Substitutions in a minibinder against a response regulator receiver domain

The target, a response regulator receiver domain-containing protein from Thermodesulfobacteriota: MHRCQSDQYKRHFTSSLFSAYAKQPDAFDLVITDQTMPGLTGTQLAERILKIDPNQPIILCTGFSELVSEEKAKAMGIRILALKPINMHQLSLLIREALIA

The starting binder, 79 residues long: QKIIKGEAKAPKNYSTVTTTNKDDSIEVVILKNGKPLEDSTMLIPAELFKKKGDEIRIILFFEDPDNEPKPVTFIFRYQ

The predicted pose of the binder on its target:
Amino acid sequence: MHRCQSDQYKRHFTSSLFSAYAKQPDAFDLVITDQTMPGLTGTQLAERILKIDPNQPIILCTGFSELVSEEKAKAMGIRILALKPINMHQLSLLIREALIA
Amino acid sequence: QKIIKGEAKAPKNYSTVTTTNKDDSIEVVILKNGKPLEDSTMLIPAELFKKKGDEIRIILFFEDPDNEPKPVTFIFRYQ
């Protein structure tokens, strides 16, 4: 198994987003992510995060998606699915809801 | 009455502006090249902080059509 070279390619493609989280997974009380991002979607990022910590609060923000229903997001372990546009008051309520222990 | 200090770490093209509202909530705006991003404003309610020394840490991943996306991280501390 050629871990260095294989890991290097995987790290370059996927690690700019996930590696920022994975370097200190205990450091974050809340993850907020857009669904549409180049290279790695918000649901793909959330899936990887939740493998490390199944209880990590995650807010997933999406504009339109018939592929990301509230039921599917909940089954993945995503705490809140938020539909854009989100005004500042709504986001405040969602942040509070996500962080209630 | 609560004094909540916010700090952010953002990519080079980005900066953040934090403002304390009259109700002690913290408004955070992310700027790209000096211009506010739509959809990147956050409001952190003061009631999330119960005792001095409490911290809340948030990592934000968002779309950037001009660059490979990089997160912004925030630390808020009840002074």

The binder's fifth strand pairs backbone to backbone with target residues Asp29 to Asp34. Its fourth strand and the following loop lie against the target helix bearing Met88, Ser92, Arg96 and Leu99, while its sixth strand reaches target Leu17 and Ala20. All structures and outcomes here are computed predictions, untested by experiment.

The starting design is the first running best. Binder Ile44 grazes target Ile95, and binder Ile59 rests against target Tyr21, Phe28 and Val31. After changing isoleucine 44 to leucine and isoleucine 59 to leucine, does the binder bind more or less avidly?

Prediction: Less avidly, it seems. Leu44 settles against Ile95 and Leu59 keeps the old partners, but contacts with target Met88 and Thr36 are lost elsewhere. The strands may prefer isoleucine's branching near the backbone, though neither substitution can be blamed alone.

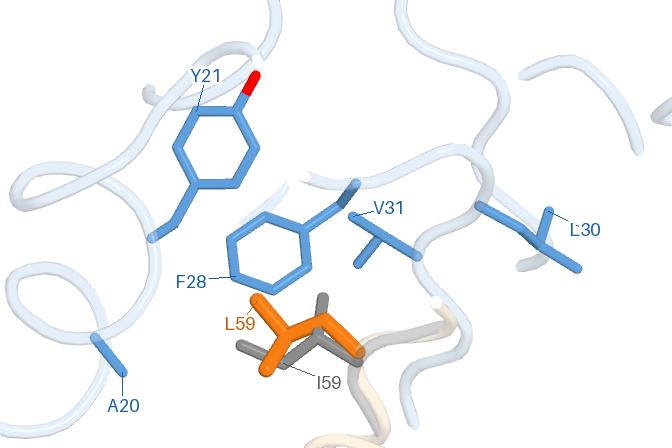
Isoleucine 59 to leucine, with the old side chain gray, the new one orange, and target residues including Tyr21, Phe28 and Val31 blue. Dashes in these pictures mark polar contacts in a single prediction; some don't hold up in repeat predictions, and the text doesn't count them.

Binder Glu47, in a loop, forms a salt bridge with target Arg96. Is glutamate 47 to arginine tolerated without loss of affinity?

Prediction: No, much affinity is lost. The salt bridge gives way to neighboring positive charges, which probably repel each other.

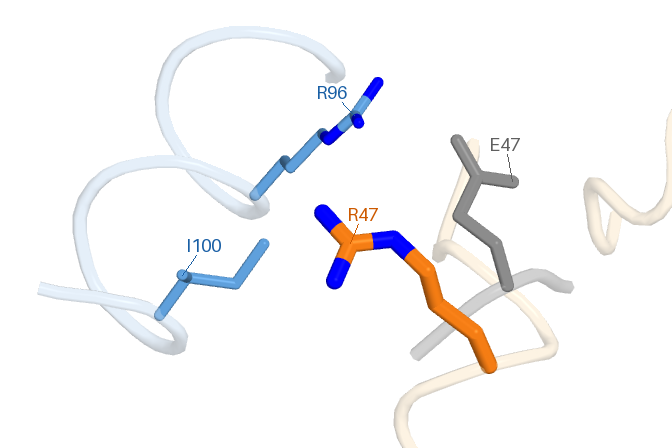
Glutamate 47 to arginine, near target Arg96 and Ile100.

Binder strand residues Ile44 and Ile56 only brush the target, the former at Ile95 and the latter at Asp29 and Leu99. Does changing isoleucine 44 to glutamate and isoleucine 56 to valine improve complementarity?

Prediction: No, binding worsens greatly. The binder cannot be placed reliably, so its new contacts are unknown. A charge at a hydrophobic position may unsettle the fold, but the two effects cannot be separated.

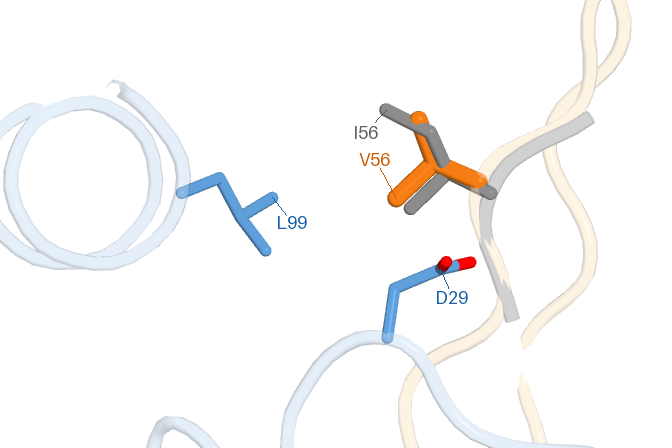
Isoleucine 56 to valine, near target Asp29 and Leu99.

Binder Arg57 lies against target Ala27 and Phe28 and makes backbone hydrogen bonds with Asp29 and Leu30. Is the effect of arginine 57 to lysine on affinity positive, negative, or null?

Prediction: About null, so the running best stands. Lysine keeps the same contacts, suggesting that either long, positive side chain serves.

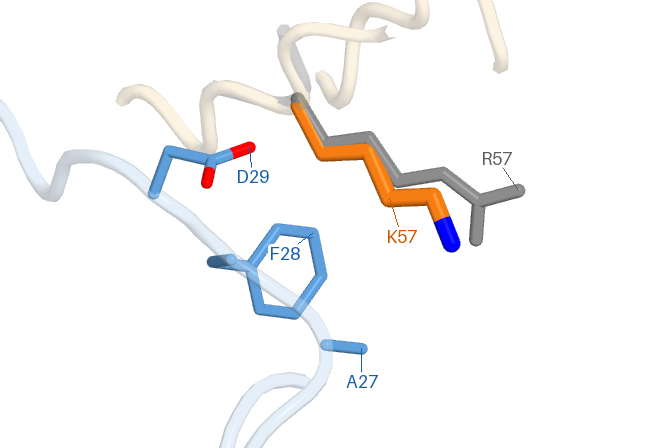
Arginine 57 to lysine, near target Ala27, Phe28 and Asp29.

Binder Thr41, on the fourth strand, touches target Met88. Would threonine 41 to leucine disrupt binding?

Prediction: No, binding looks undisturbed. Leucine also meets Met88, but its extra hydrophobic surface apparently adds little, and it is not kept.

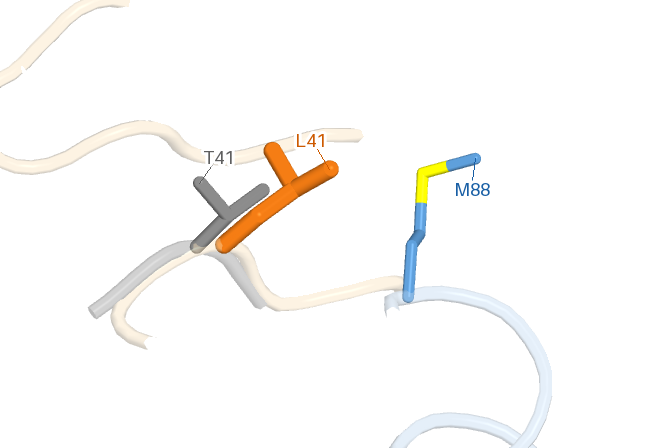
Threonine 41 to leucine, near target Met88.

In the binder's loops, Asp39 has no steady partner and Leu48 leans on target Leu99. After changing aspartate 39 to glutamate and leucine 48 to threonine, is binding more or less avid?

Prediction: Far less avid, it seems. Glu39 reaches target Pro85, while Thr48 scarcely meets Leu99. The weakened hydrophobic contact is a plausible cause, although it is not tested alone.

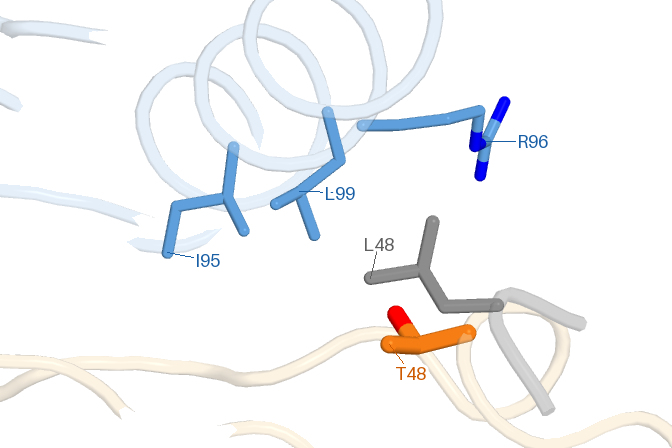
Leucine 48 to threonine, near target Ile95, Arg96 and Leu99.

Binder Glu68, on the sixth strand, skims target Ser16. Is glutamate 68 to tyrosine tolerated without loss of affinity?

Prediction: No, affinity is lost. Tyr68 lies against target Pro38, and binder Pro69 loses its own contact there, so the bulky ring may crowd its neighbor.

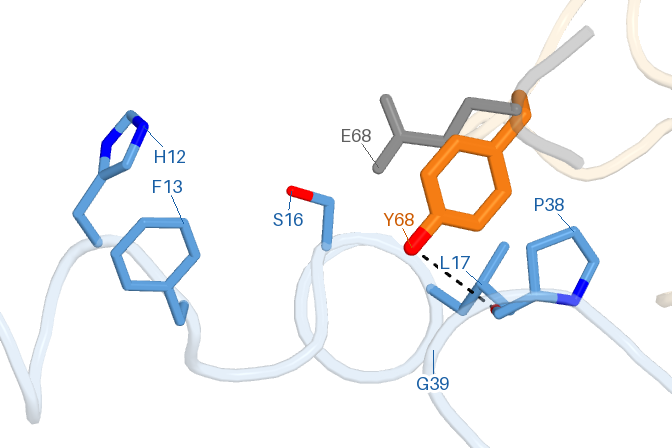
Glutamate 68 to tyrosine, near target Phe13, Ser16 and Pro38.

Binder Glu63 makes a backbone hydrogen bond to target Asp34 and touches Thr36, while binder Glu68 only skims target Ser16. Does changing glutamate 63 to aspartate and glutamate 68 to glutamine improve complementarity?

Prediction: No, binding is about unchanged, and neither is kept. Asp63 preserves both contacts, and Gln68 meets target Phe13 and hydrogen bonds to Ser16. These additions may merely replace interactions with water.

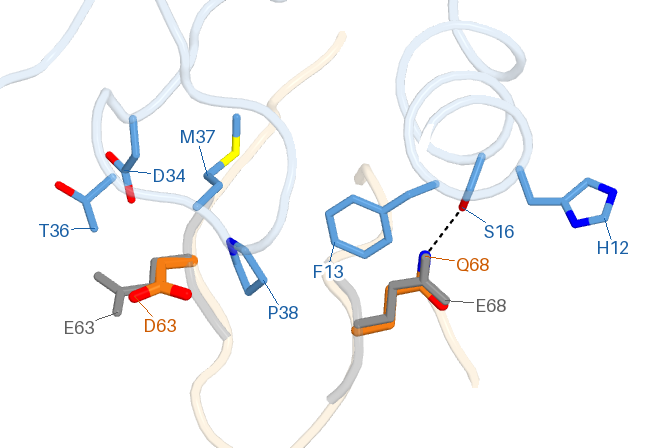
Glutamate 63 to aspartate and glutamate 68 to glutamine, near target Phe13, Ser16, Asp34 and Thr36.

Binder Phe62, on the pairing strand, makes only glancing contact with target Asp34 and Met37. Is the effect of phenylalanine 62 to isoleucine on affinity positive, negative, or null?

Prediction: Strongly negative. Isoleucine grazes the same residues, so the contacts do not explain the loss. The ring may support the binder's own fold.

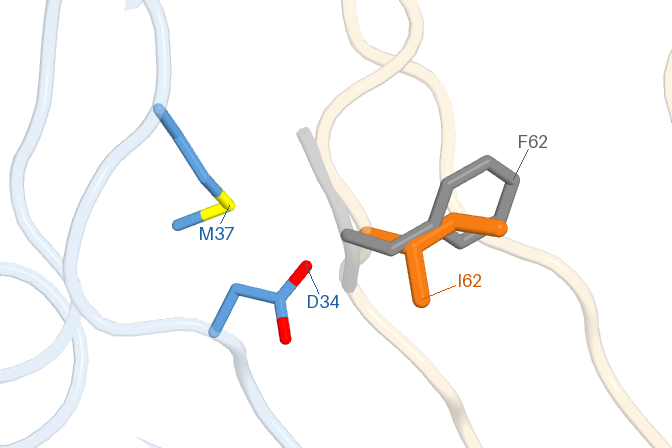
Phenylalanine 62 to isoleucine, near target Asp34 and Met37.

Binder loop residue Ser40 has no steady partner, and binder Glu47 pairs with target Arg96. Would changing serine 40 to glutamine and glutamate 47 to aspartate disrupt binding?

Prediction: No, it enhances binding, and both substitutions enter the running best. Gln40 brushes target Asp34, and Asp47 retains the salt bridge. A shorter acid may lose less freedom on pairing, but either substitution could be responsible.

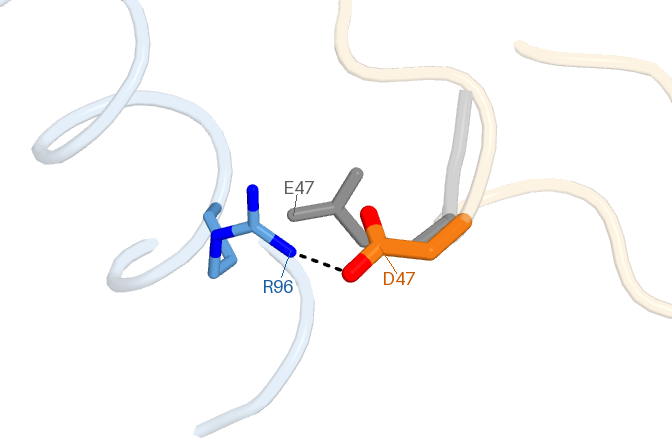
Glutamate 47 to aspartate, near target Arg96.

Binder Glu27, on the third strand, touches target Met88, and binder Ile59 sits against target Tyr21, Phe28 and Val31. After changing glutamate 27 to tyrosine and isoleucine 59 to phenylalanine, does the binder bind more or less avidly?

Prediction: Much less avidly, it seems. Both keep their partners, and Phe59 adds target Ala20, so lost contacts are not the explanation. Position 59 may fit isoleucine's shape best, though Tyr27 could also be at fault.

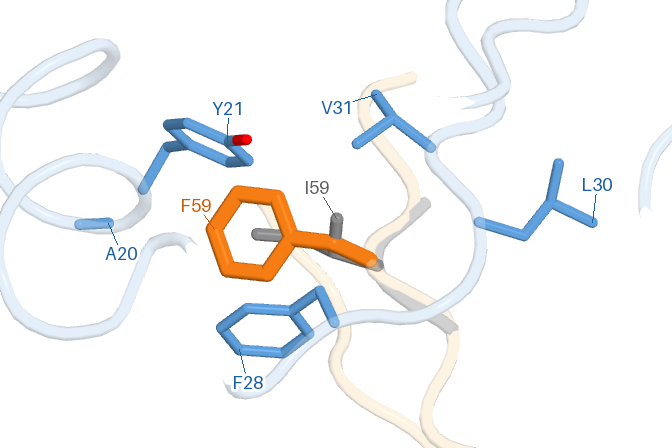
Isoleucine 59 to phenylalanine, near target Ala20, Tyr21, Phe28 and Val31.

Binder Pro69, on the sixth strand, rests on target Leu17. Is proline 69 to alanine tolerated without loss of affinity?

Prediction: Yes, and affinity even improves, making this variant the running best. Ala69 keeps Leu17 and adds target Met37 and Pro38, which binder Glu63 now also touches in place of Thr36. Removing proline's backbone constraint may let the strand settle closer.

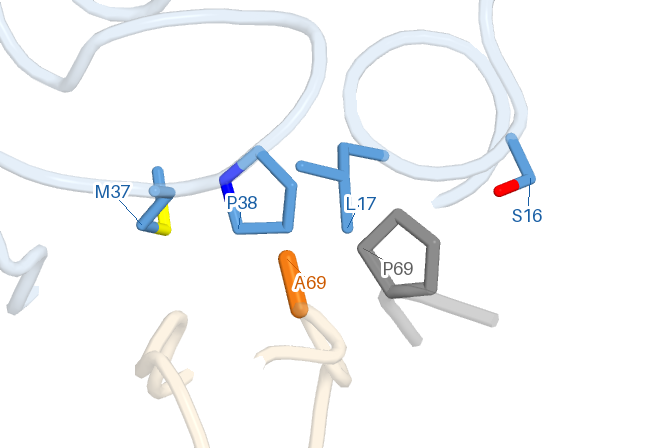
Proline 69 to alanine, near target Leu17, Met37 and Pro38.

Binder Leu60, on the pairing strand, presses against target Ile32, and binder Asn67 grazes target Pro38. Does changing leucine 60 to isoleucine and asparagine 67 to aspartate improve complementarity?

Prediction: No, binding worsens. Both positions keep their contacts, but binder Glu63 slips from target Met37 and Pro38 back to Thr36. That shift may matter, whichever substitution causes it.

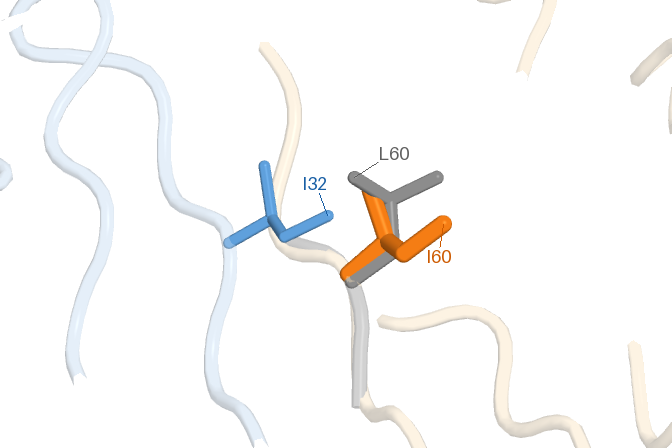
Leucine 60 to isoleucine, near target Ile32.

Binder Phe62 still only skirts target Asp34 and Met37. Is the effect of phenylalanine 62 to tyrosine on affinity positive, negative, or null?

Prediction: Negative. The contacts are unchanged and offer no explanation. Perhaps the added hydroxyl fits poorly within the binder itself.

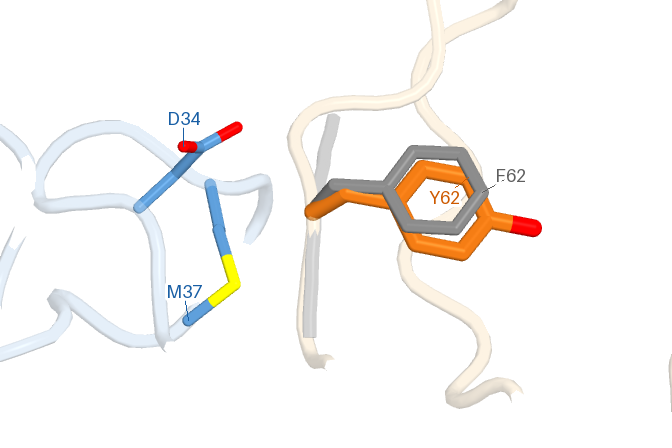
Phenylalanine 62 to tyrosine, near target Asp34 and Met37.

Binder Glu63 lies against target Met37 and Pro38, with a backbone hydrogen bond to Asp34. Would glutamate 63 to glutamine disrupt binding?

Prediction: No, binding looks undisturbed, and the running best stands. Glutamine makes the same contacts, suggesting that the charge is dispensable.

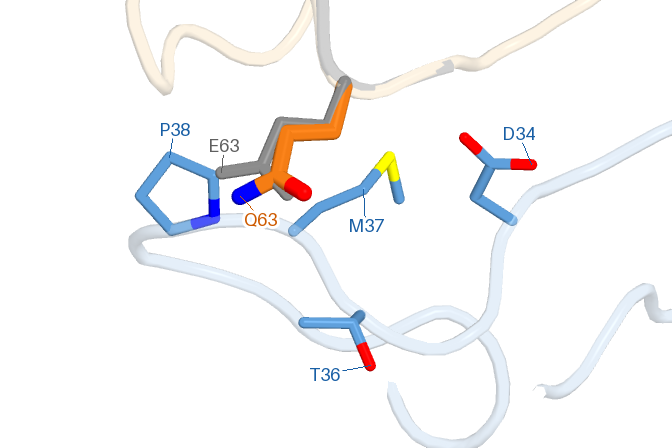
Glutamate 63 to glutamine, near target Asp34, Met37 and Pro38.

Binder Leu48 touches target Arg96 and Leu99, and binder Ile58 nestles against target Leu30 and Ile32. After changing leucine 48 to phenylalanine and isoleucine 58 to glutamate, is binding more or less avid?

Prediction: Far less avid, it seems, and no dependable bound arrangement emerges. Burying a charge against hydrophobic residues is probably costly, though the larger Phe48 may contribute.

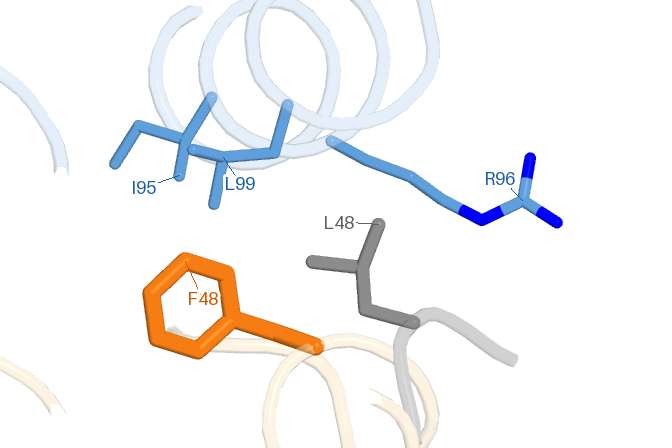
Leucine 48 to phenylalanine, near target Ile95, Arg96 and Leu99.

The best design overall has a confidently predicted interface and carries serine 40 to glutamine, glutamate 47 to aspartate and proline 69 to alanine: QKIIKGEAKAPKNYSTVTTTNKDDSIEVVILKNGKPLEDQTMLIPADLFKKKGDEIRIILFFEDPDNEAKPVTFIFRYQ

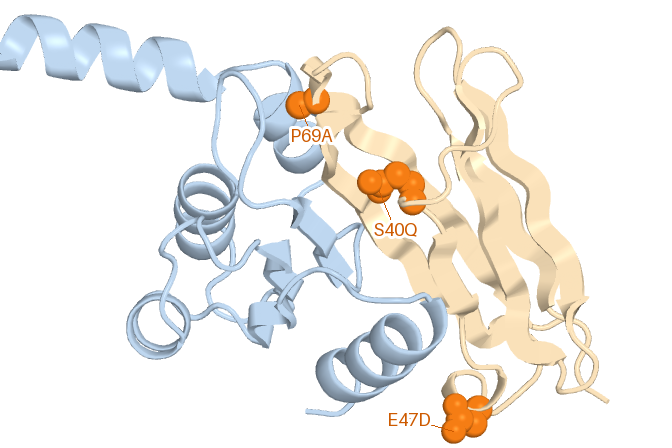
The final complex, with the target pale blue, the binder pale orange, and binder Gln40, Asp47 and Ala69 as orange spheres.

What does this target want from a binder? The predictions favor a strand, binder residues 57 to 63, that hydrogen bonds along the target's backbone, with Ile58, Ile59, Leu60 and Phe61 covering the hydrophobic surface around target Leu30, Val31 and Ile32. On one flank they favor an acid at binder position 47 facing target Arg96, best as aspartate alongside Gln40, and leucine at 48 against target Leu99. On the other they favor alanine over proline at 69.

Binder positions 41, 57 and 63 accept the substitutions tried without predicted gain. The predictions argue against a positive charge at 47, tyrosine at 68, and replacing Phe62, however slight its target contact. Less certainly, because these came in pairs, they also discourage acids at 44 or 58 and reshaping the side chains at 48, 59 or 60.